The target is the citrate-binding protein-like protein from Punica granatum.

Target sequence: MDYIQGLDYLSGVWQLEGHAFVPNGTSRAIIVQIHGGEQHATTLILRINEGDVHYYLRDLVVVDVYDRWFRVNIIHEMDEETEMVFFDGVQKLVTEDCGPGDLFFKCGVYAAPPNVSYYLESRWRDIKIYKK

Starting minibinder: QWEEVDVDFEVEPLVSEDDDEDEEEAILEAFRNSPNRTATHTTSSGAIVTLIQIGDPIRNILELPYDR

Folding the sequences together gives this model.
Amino acid sequence: MDYIQGLDYLSGVWQLEGHAFVPNGTSRAIIVQIHGGEQHATTLILRINEGDVHYYLRDLVVVDVYDRWFRVNIIHEMDEETEMVFFDGVQKLVTEDCGPGDLFFKCGVYAAPPNVSYYLESRWRDIKIYKK
Amino acid sequence: QWEEVDVDFEVEPLVSEDDDEDEEEAILEAFRNSPNRTATHTTSSGAIVTLIQIGDPIRNILELPYDR
């Protein structure tokens, strides 16, 4: 199961915590997102580009994450329409969400065209979901 | 006060945007039933998805077709 069915959230305050490792050589790949069920709209995308993490296409979030374990925490406060992203306990992004919906966290590795890597890998452990 | 959600969150297998969710479920089902903690699936778009767990971390691997 690529996501835990029945964990779509509609309201409230939710958090994903996970530990990830991305080997050098994976670029232009999505590693974590908040995704909608219908119409597949997203409200958060974090991408790896040349070892750096971006919010969607161009907003730099953190640099130099290749070849090391890092902890990511994503907090979504739906009433405040706010998403916060932490790397290794440090807040690196605060942004407005992209609107309401039935949403869920996804993590892994996904191709984000145009592709520059044809072998993509992420490693994940200790993934937890919290709510308030 | 944070409350942990008491469910197993599975690492999502990598699937290209062109592949459907049924293919994602197929690799997860194969992985869950694997005695070797290893499963591989070729998607309809020709991508090869592999999940491997040796030890704690799950490795999520996507191999895209060249010439696309």

All structures and effects on binding described here are computed predictions rather than measurements.

With the starting binder as the parent, the Glu4→Gln variant is predicted to lose affinity. Binder Glu4 lies in a loop, against target Lys128 and Tyr130, and forms a salt bridge with the lysine. Glutamine has a similar shape and no charge, but the variant cannot be placed reliably, so the cause remains open.

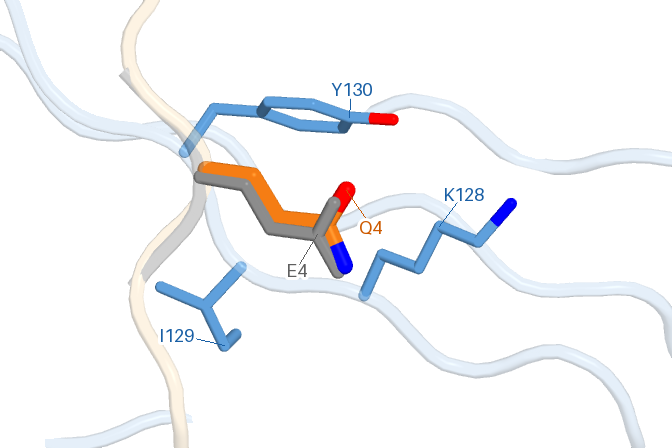
Glu4→Gln beside target Lys128, Ile129 and Tyr130, with the old side chain in gray, the new one in orange and target residues in blue. Throughout, dashed lines are the polar contacts of just the one model drawn; the text goes by what most predictions agree on, which may be fewer bonds.

Glu12→Lys weakens predicted binding. The binder's loop glutamate sits between target Asp2 and Lys106, pairs with the latter's charge and makes a backbone hydrogen bond with target Cys107. A lysine might be repelled by target Lys106, though its position is too uncertain to confirm this.

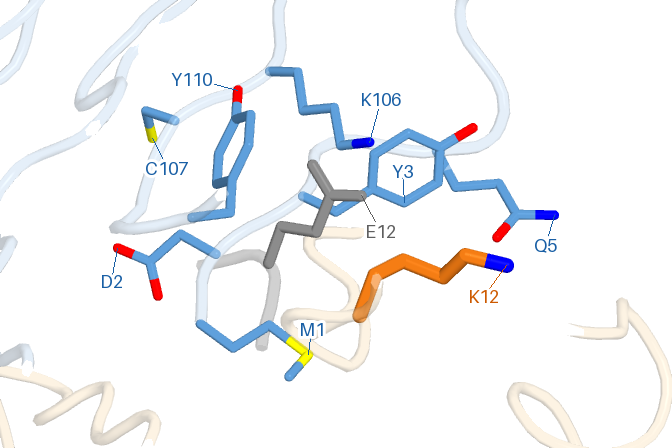
Glu12→Lys with target Asp2, Lys106, Cys107 and Tyr110.

Compared with the parent, the binder carrying Leu14→Asp and Ile58→Gly shows a loss of predicted affinity. Its loop residue Leu14 rests on target Val109 and Tyr110, while Ile58, in its third strand, pairs backbones with target Trp124. Aspartate puts charge against a largely nonpolar patch, and glycine tends to loosen a strand. Either could be responsible, and no dependable pose emerges.

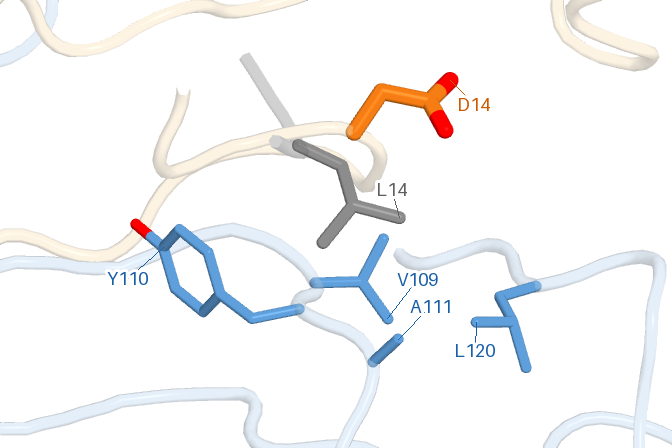
Leu14→Asp, overlaid on the parent's pose, with target Val109, Tyr110, Ala111 and Leu120.

For Glu10→Leu with Glu63→Gln, the binding outlook is likely positive. Binder Glu10, in a loop, only grazes target Ile4, and leucine finds no lasting partner. In the third strand, Gln63 lies against target Tyr119 as the glutamate does. Elsewhere, binder Pro57 gains target Arg125 and binder Val5 loses target Tyr130. Removing two charges from a very acidic binder may help, but the contacts offer no clear explanation. Both edits enter the parent.

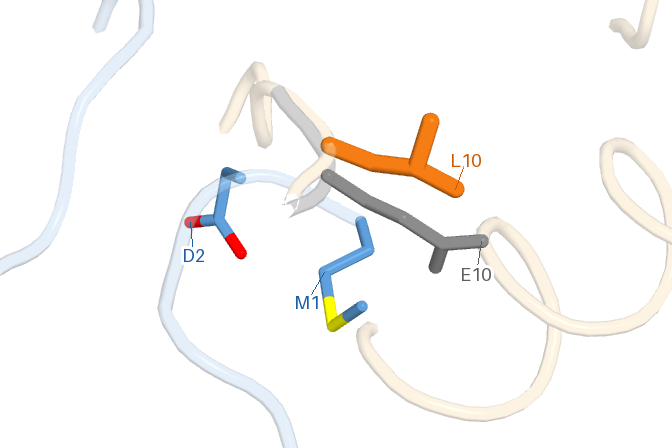
Glu10→Leu near target Met1 and Asp2.

Val11→Glu with Ile61→Lys seems to hurt predicted binding badly. The binder's loop Val11 leans on target Trp124, and its strand residue Ile61 lies across target Tyr119 and Glu121. Both hydrophobic side chains become charged, which probably makes them costlier to bury. Any pairing of the lysine with target Glu121 is speculative, since the complex is poorly defined, and the two effects cannot be separated.

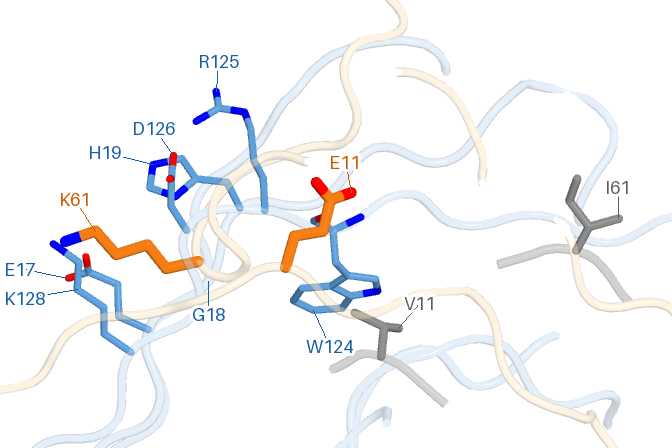
Ile61→Lys and Val11→Glu, overlaid on the parent's pose, with target residues including His19, Trp124, Arg125 and Asp126.

The Leu51→Tyr variant is expected to lose a great deal of affinity. Leu51 belongs to the binder's second strand and only brushes target Met1, so its contacts do not account for the drop. The variant has no credible placement, and the bulkier ring may disturb the binder's own fold.

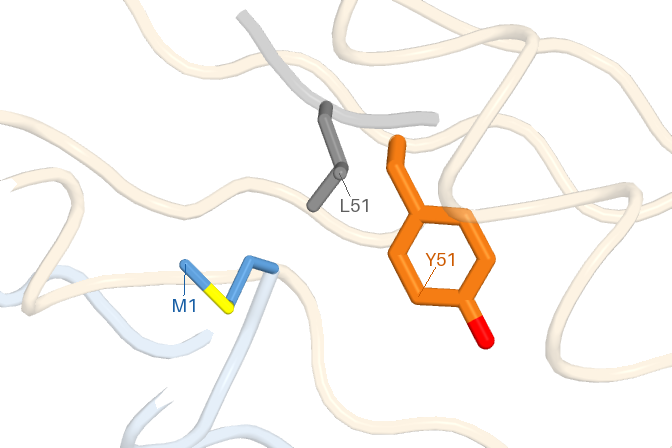
Leu51→Tyr, overlaid on the parent's pose, beside target Met1.

Ile61→Ala weakens modelled binding and leaves the pose uncertain. Alanine is too short to cover target Tyr119 and Glu121 as isoleucine does, and it is less suited to a strand. Tested alone, this edit suggests that binder position 61 benefits from a substantial, branched hydrophobic side chain.

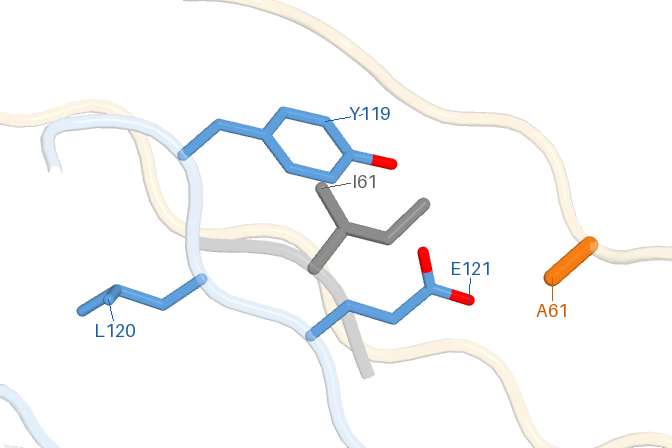
Ile61→Ala, overlaid on the parent's pose, with target Tyr119, Leu120 and Glu121.

Relative to the parent, the binder carrying Glu12→Asn gains predicted affinity. In this parent, Glu12 has no salt bridge and holds only its backbone hydrogen bond with target Cys107. Asparagine keeps that bond and nestles against target Ile4 and Lys106, while binder Val5 recovers target Tyr130. A short, neutral side chain appears to fit here better than either glutamate or lysine. Asn12 is carried forward.

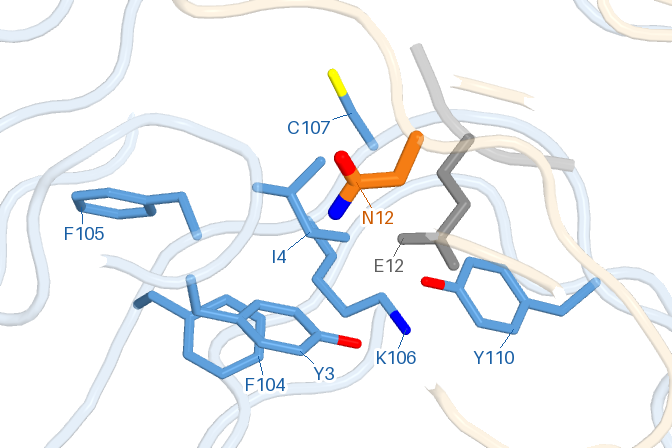
Glu12→Asn with target Ile4, Lys106, Cys107 and Tyr110.

The binding outlook for Gln1→Met with Val15→Trp is likely neutral. At the binder's N terminus, both glutamine and methionine skim target Lys131 and Lys132. Its loop Val15 has faint contact with target Val109, Tyr110 and Ala111, and tryptophan just reaches Tyr110. Binder Val5 loses target Tyr130. Neither new side chain appears to bury much surface, and the parent stays.

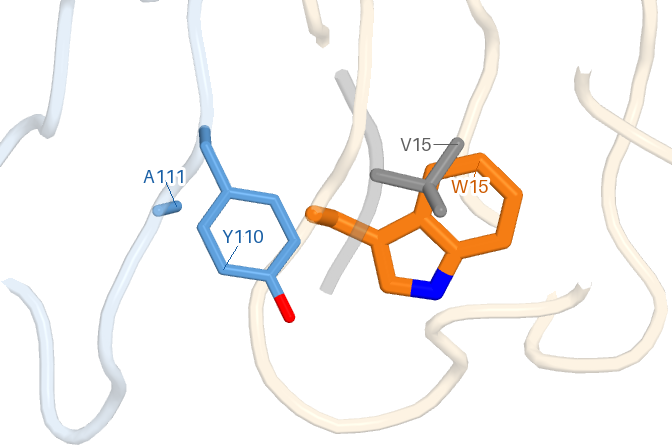
Val15→Trp beside target Tyr110 and Ala111.

Val7→Thr seems to help predicted binding. The binder's loop valine lies at the fringe of target Gln5, Leu7 and Ile129, whereas threonine settles against Leu7. Farther off, binder Asn60 moves against target Val109 and hydrogen-bonds to its backbone, giving up a bond to the backbone of target Ser122. Threonine keeps valine's branching and adds a hydroxyl, which may suit a partly exposed site. It joins the parent.

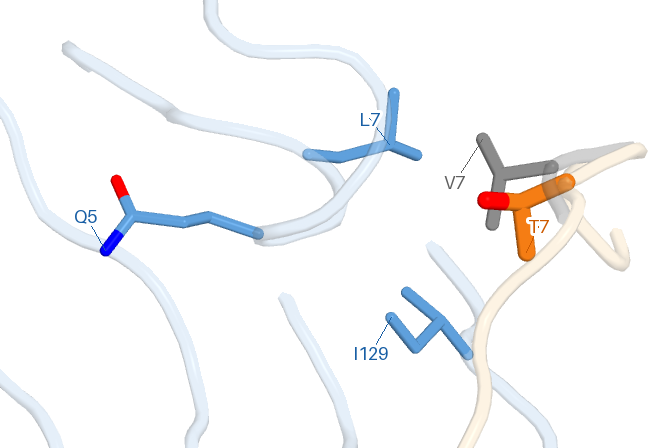
Val7→Thr with target Gln5, Leu7 and Ile129.

The Val5→Leu variant is predicted to match the parent's affinity. Both loop residues contact target Leu7, Ile129 and Lys131 and share a backbone hydrogen bond with Ile129. Leucine trades target Tyr130 for Trp14, apparently an even exchange of hydrophobic surface. Val5 stays.

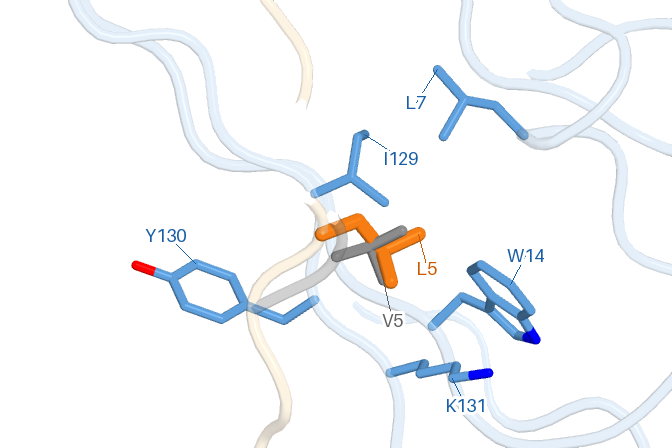
Val5→Leu among target Leu7, Trp14, Ile129, Tyr130 and Lys131.

Val5→Thr with Ile58→Met weakens predicted binding. Binder Thr5 adds a hydrogen bond to the backbone of target Ile129 but loses target Leu7 and Tyr130. Binder Met58 keeps the backbone pairing with target Trp124, although binder Val11 slips off that residue, and binder Asn60 switches its bond from target Val109 back to Ser122. The new hydrogen bond may not repay the lost nonpolar contact, but neither edit is tested alone.

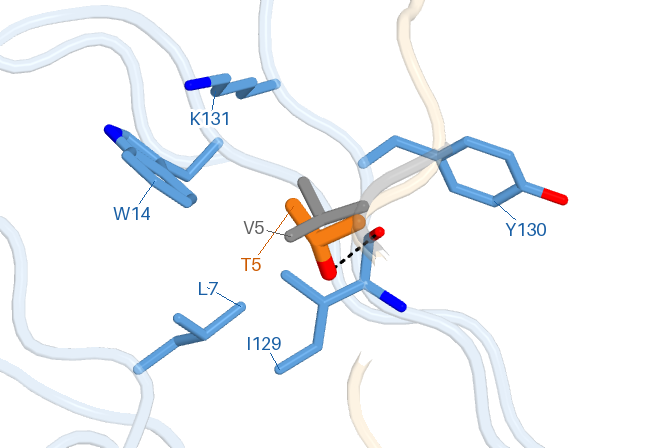
Val5→Thr among target Leu7, Trp14, Ile129, Tyr130 and Lys131.

Against the parent, the binder carrying Gln1→Tyr and Leu64→Gln shows a large loss of computed affinity. Binder Tyr1 remains as peripheral as the glutamine. Binder Leu64, just past the third strand, fits against target Ala111, Asn115, Tyr118 and Leu120. Gln64 keeps the backbone bond with target Tyr118 and adds one to the backbone of target Ser117, but abandons the side-chain packing. Binder Leu62 also loses target Ala111. The uncovered hydrophobic patch is the likelier cause, though the edits come together.

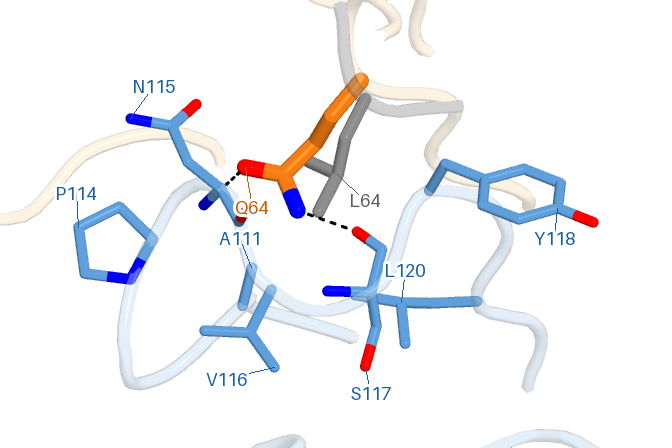
Leu64→Gln with target Ala111, Asn115, Ser117, Tyr118 and Leu120.

For Val15→Ser with Pro57→Ile, the binding outlook is likely positive. Binder Val15 hardly reaches target Ala111, while serine sits against target Tyr110. Binder Ile57 keeps the proline's contacts with target Trp69 and Arg125. Binder Leu14 gains a backbone hydrogen bond to target Lys106, binder Ser16 meets target His35, and binder Leu62 reaches target Val109. Serine may let the loop settle closer, and isoleucine suits a strand better than proline does. The credit cannot be divided, and both edits are kept.

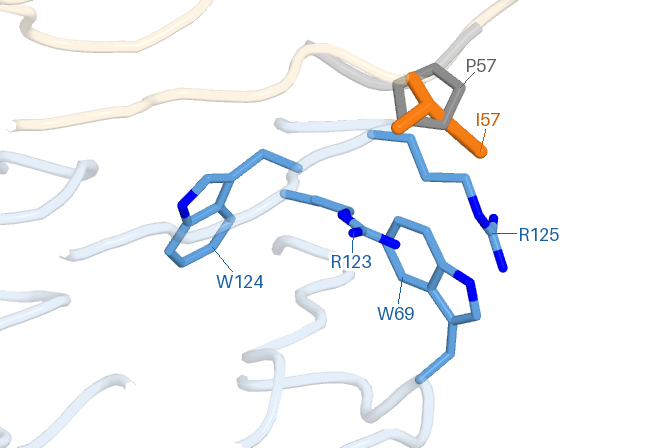
Pro57→Ile with target Trp69, Arg123, Trp124 and Arg125.

Asn12→Glu with Ile57→Pro, a return to the starting residues, seems to hurt predicted binding. Binder Glu12 forms a salt bridge with target Lys106 and touches target Tyr3, but lacks the asparagine's extra hydrogen bond to the backbone of target Cys107. Binder Pro57 keeps target Trp69 and loses Arg125, and binder residues 9 to 11 let go of target Gln5. The salt bridge evidently does not offset these losses, which agrees with the earlier preference for asparagine, though proline may contribute.

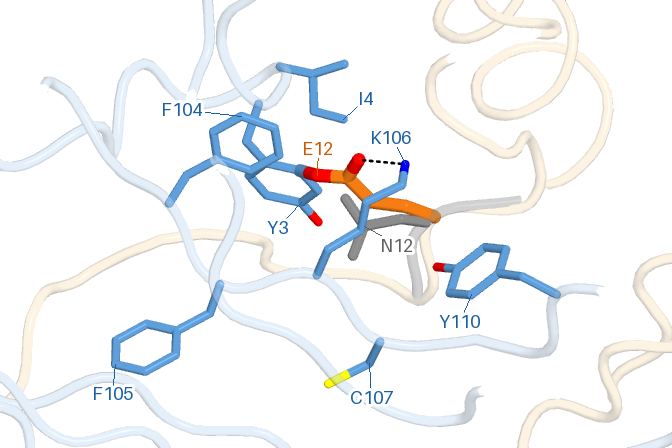
Asn12→Glu with target Tyr3, Lys106, Cys107 and Tyr110.

The variant with Glu4→Asp and Phe9→Gln is expected to lose much of the parent's affinity. The shorter binder Asp4 keeps target Tyr130 but misses Lys128. The binder's loop Phe9 sits among target Gln5, Cys107, Ile127 and Ile129, whereas glutamine merely grazes target Tyr3 and Ile4. Backbone bonds from binder Leu10 and Val11 to target Gln5, and from binder Leu14 to target Lys106, also vanish. The ring probably anchors this loop, although a cost from Asp4 cannot be excluded.

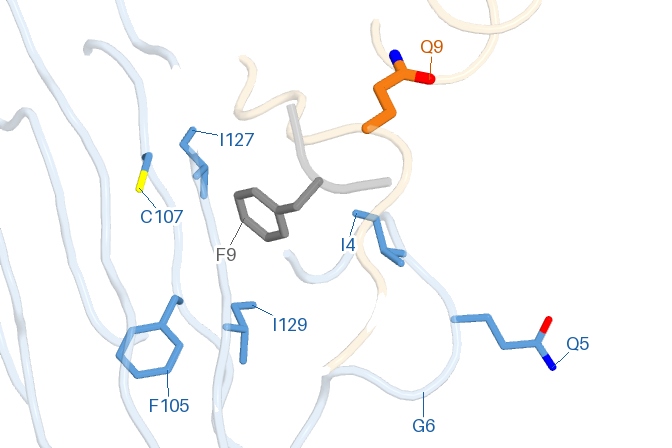
Phe9→Gln with target Gln5, Cys107, Ile127 and Ile129.

Glu4→Lys has essentially no effect on predicted binding. Both side chains lie along target Lys128 and Tyr130, with no salt bridge in this parent, and binder Gln1 now touches target Lys132. Charge appears to matter little here, so the earlier loss with glutamine, in a different parent, remains unexplained. Glu4 stays.

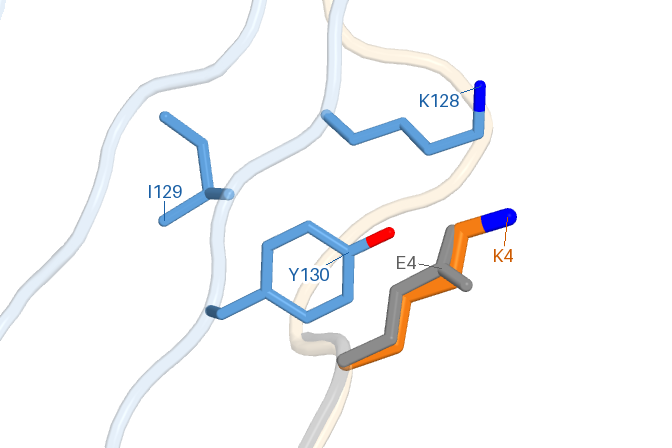
Glu4→Lys beside target Lys128, Ile129 and Tyr130.

The best design carries Val7→Thr, Glu10→Leu, Glu12→Asn, Val15→Ser, Pro57→Ile and Glu63→Gln. It is predicted to bind far better than the starting binder, with a confidently modelled interface.

Final sequence: QWEEVDTDFLVNPLSSEDDDEDEEEAILEAFRNSPNRTATHTTSSGAIVTLIQIGDIIRNILQLPYDR

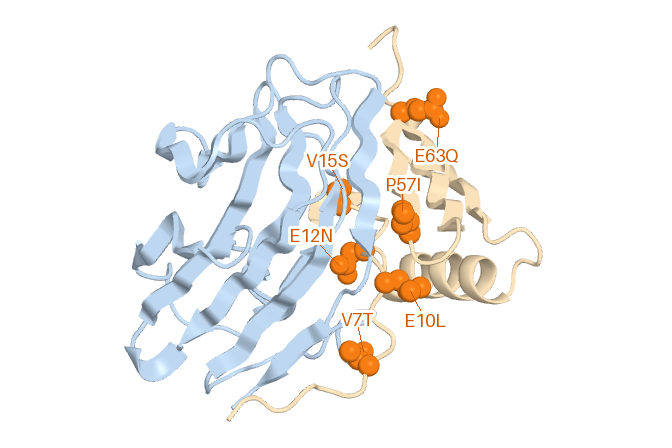
The final complex, with the target in pale blue, the binder in pale orange and side chains that differ from the start as orange spheres.

The predictions favor a binder that pairs backbones with the target along two stretches. Binder residues 3, 5 and 12 bond to target Lys131, Ile129 and Cys107, while residues 58, 60, 62 and 64 follow target Trp124, Ser122, Leu120 and Tyr118. Hydrophobic side chains fill in around these bonds. On the binder, the favored choices are valine or leucine at 5, phenylalanine at 9, valine at 11, isoleucine at 58 and 61, and leucine at 64, though several rest on paired edits. Binder Trp2 and Leu62 also make broad contact but are untested.

Small, neutral polar residues are favored in the binder's loop: threonine at 7, asparagine at 12 and, less certainly, serine at 15 together with isoleucine in the strand at 57. Position 4 accepts glutamate or lysine, and position 1 contributes little contact. The predictions argue against a charged residue at 12, tyrosine at 51, shrinking Ile61, and trading well-seated hydrophobic side chains for polar or charged ones, even where that adds a hydrogen bond.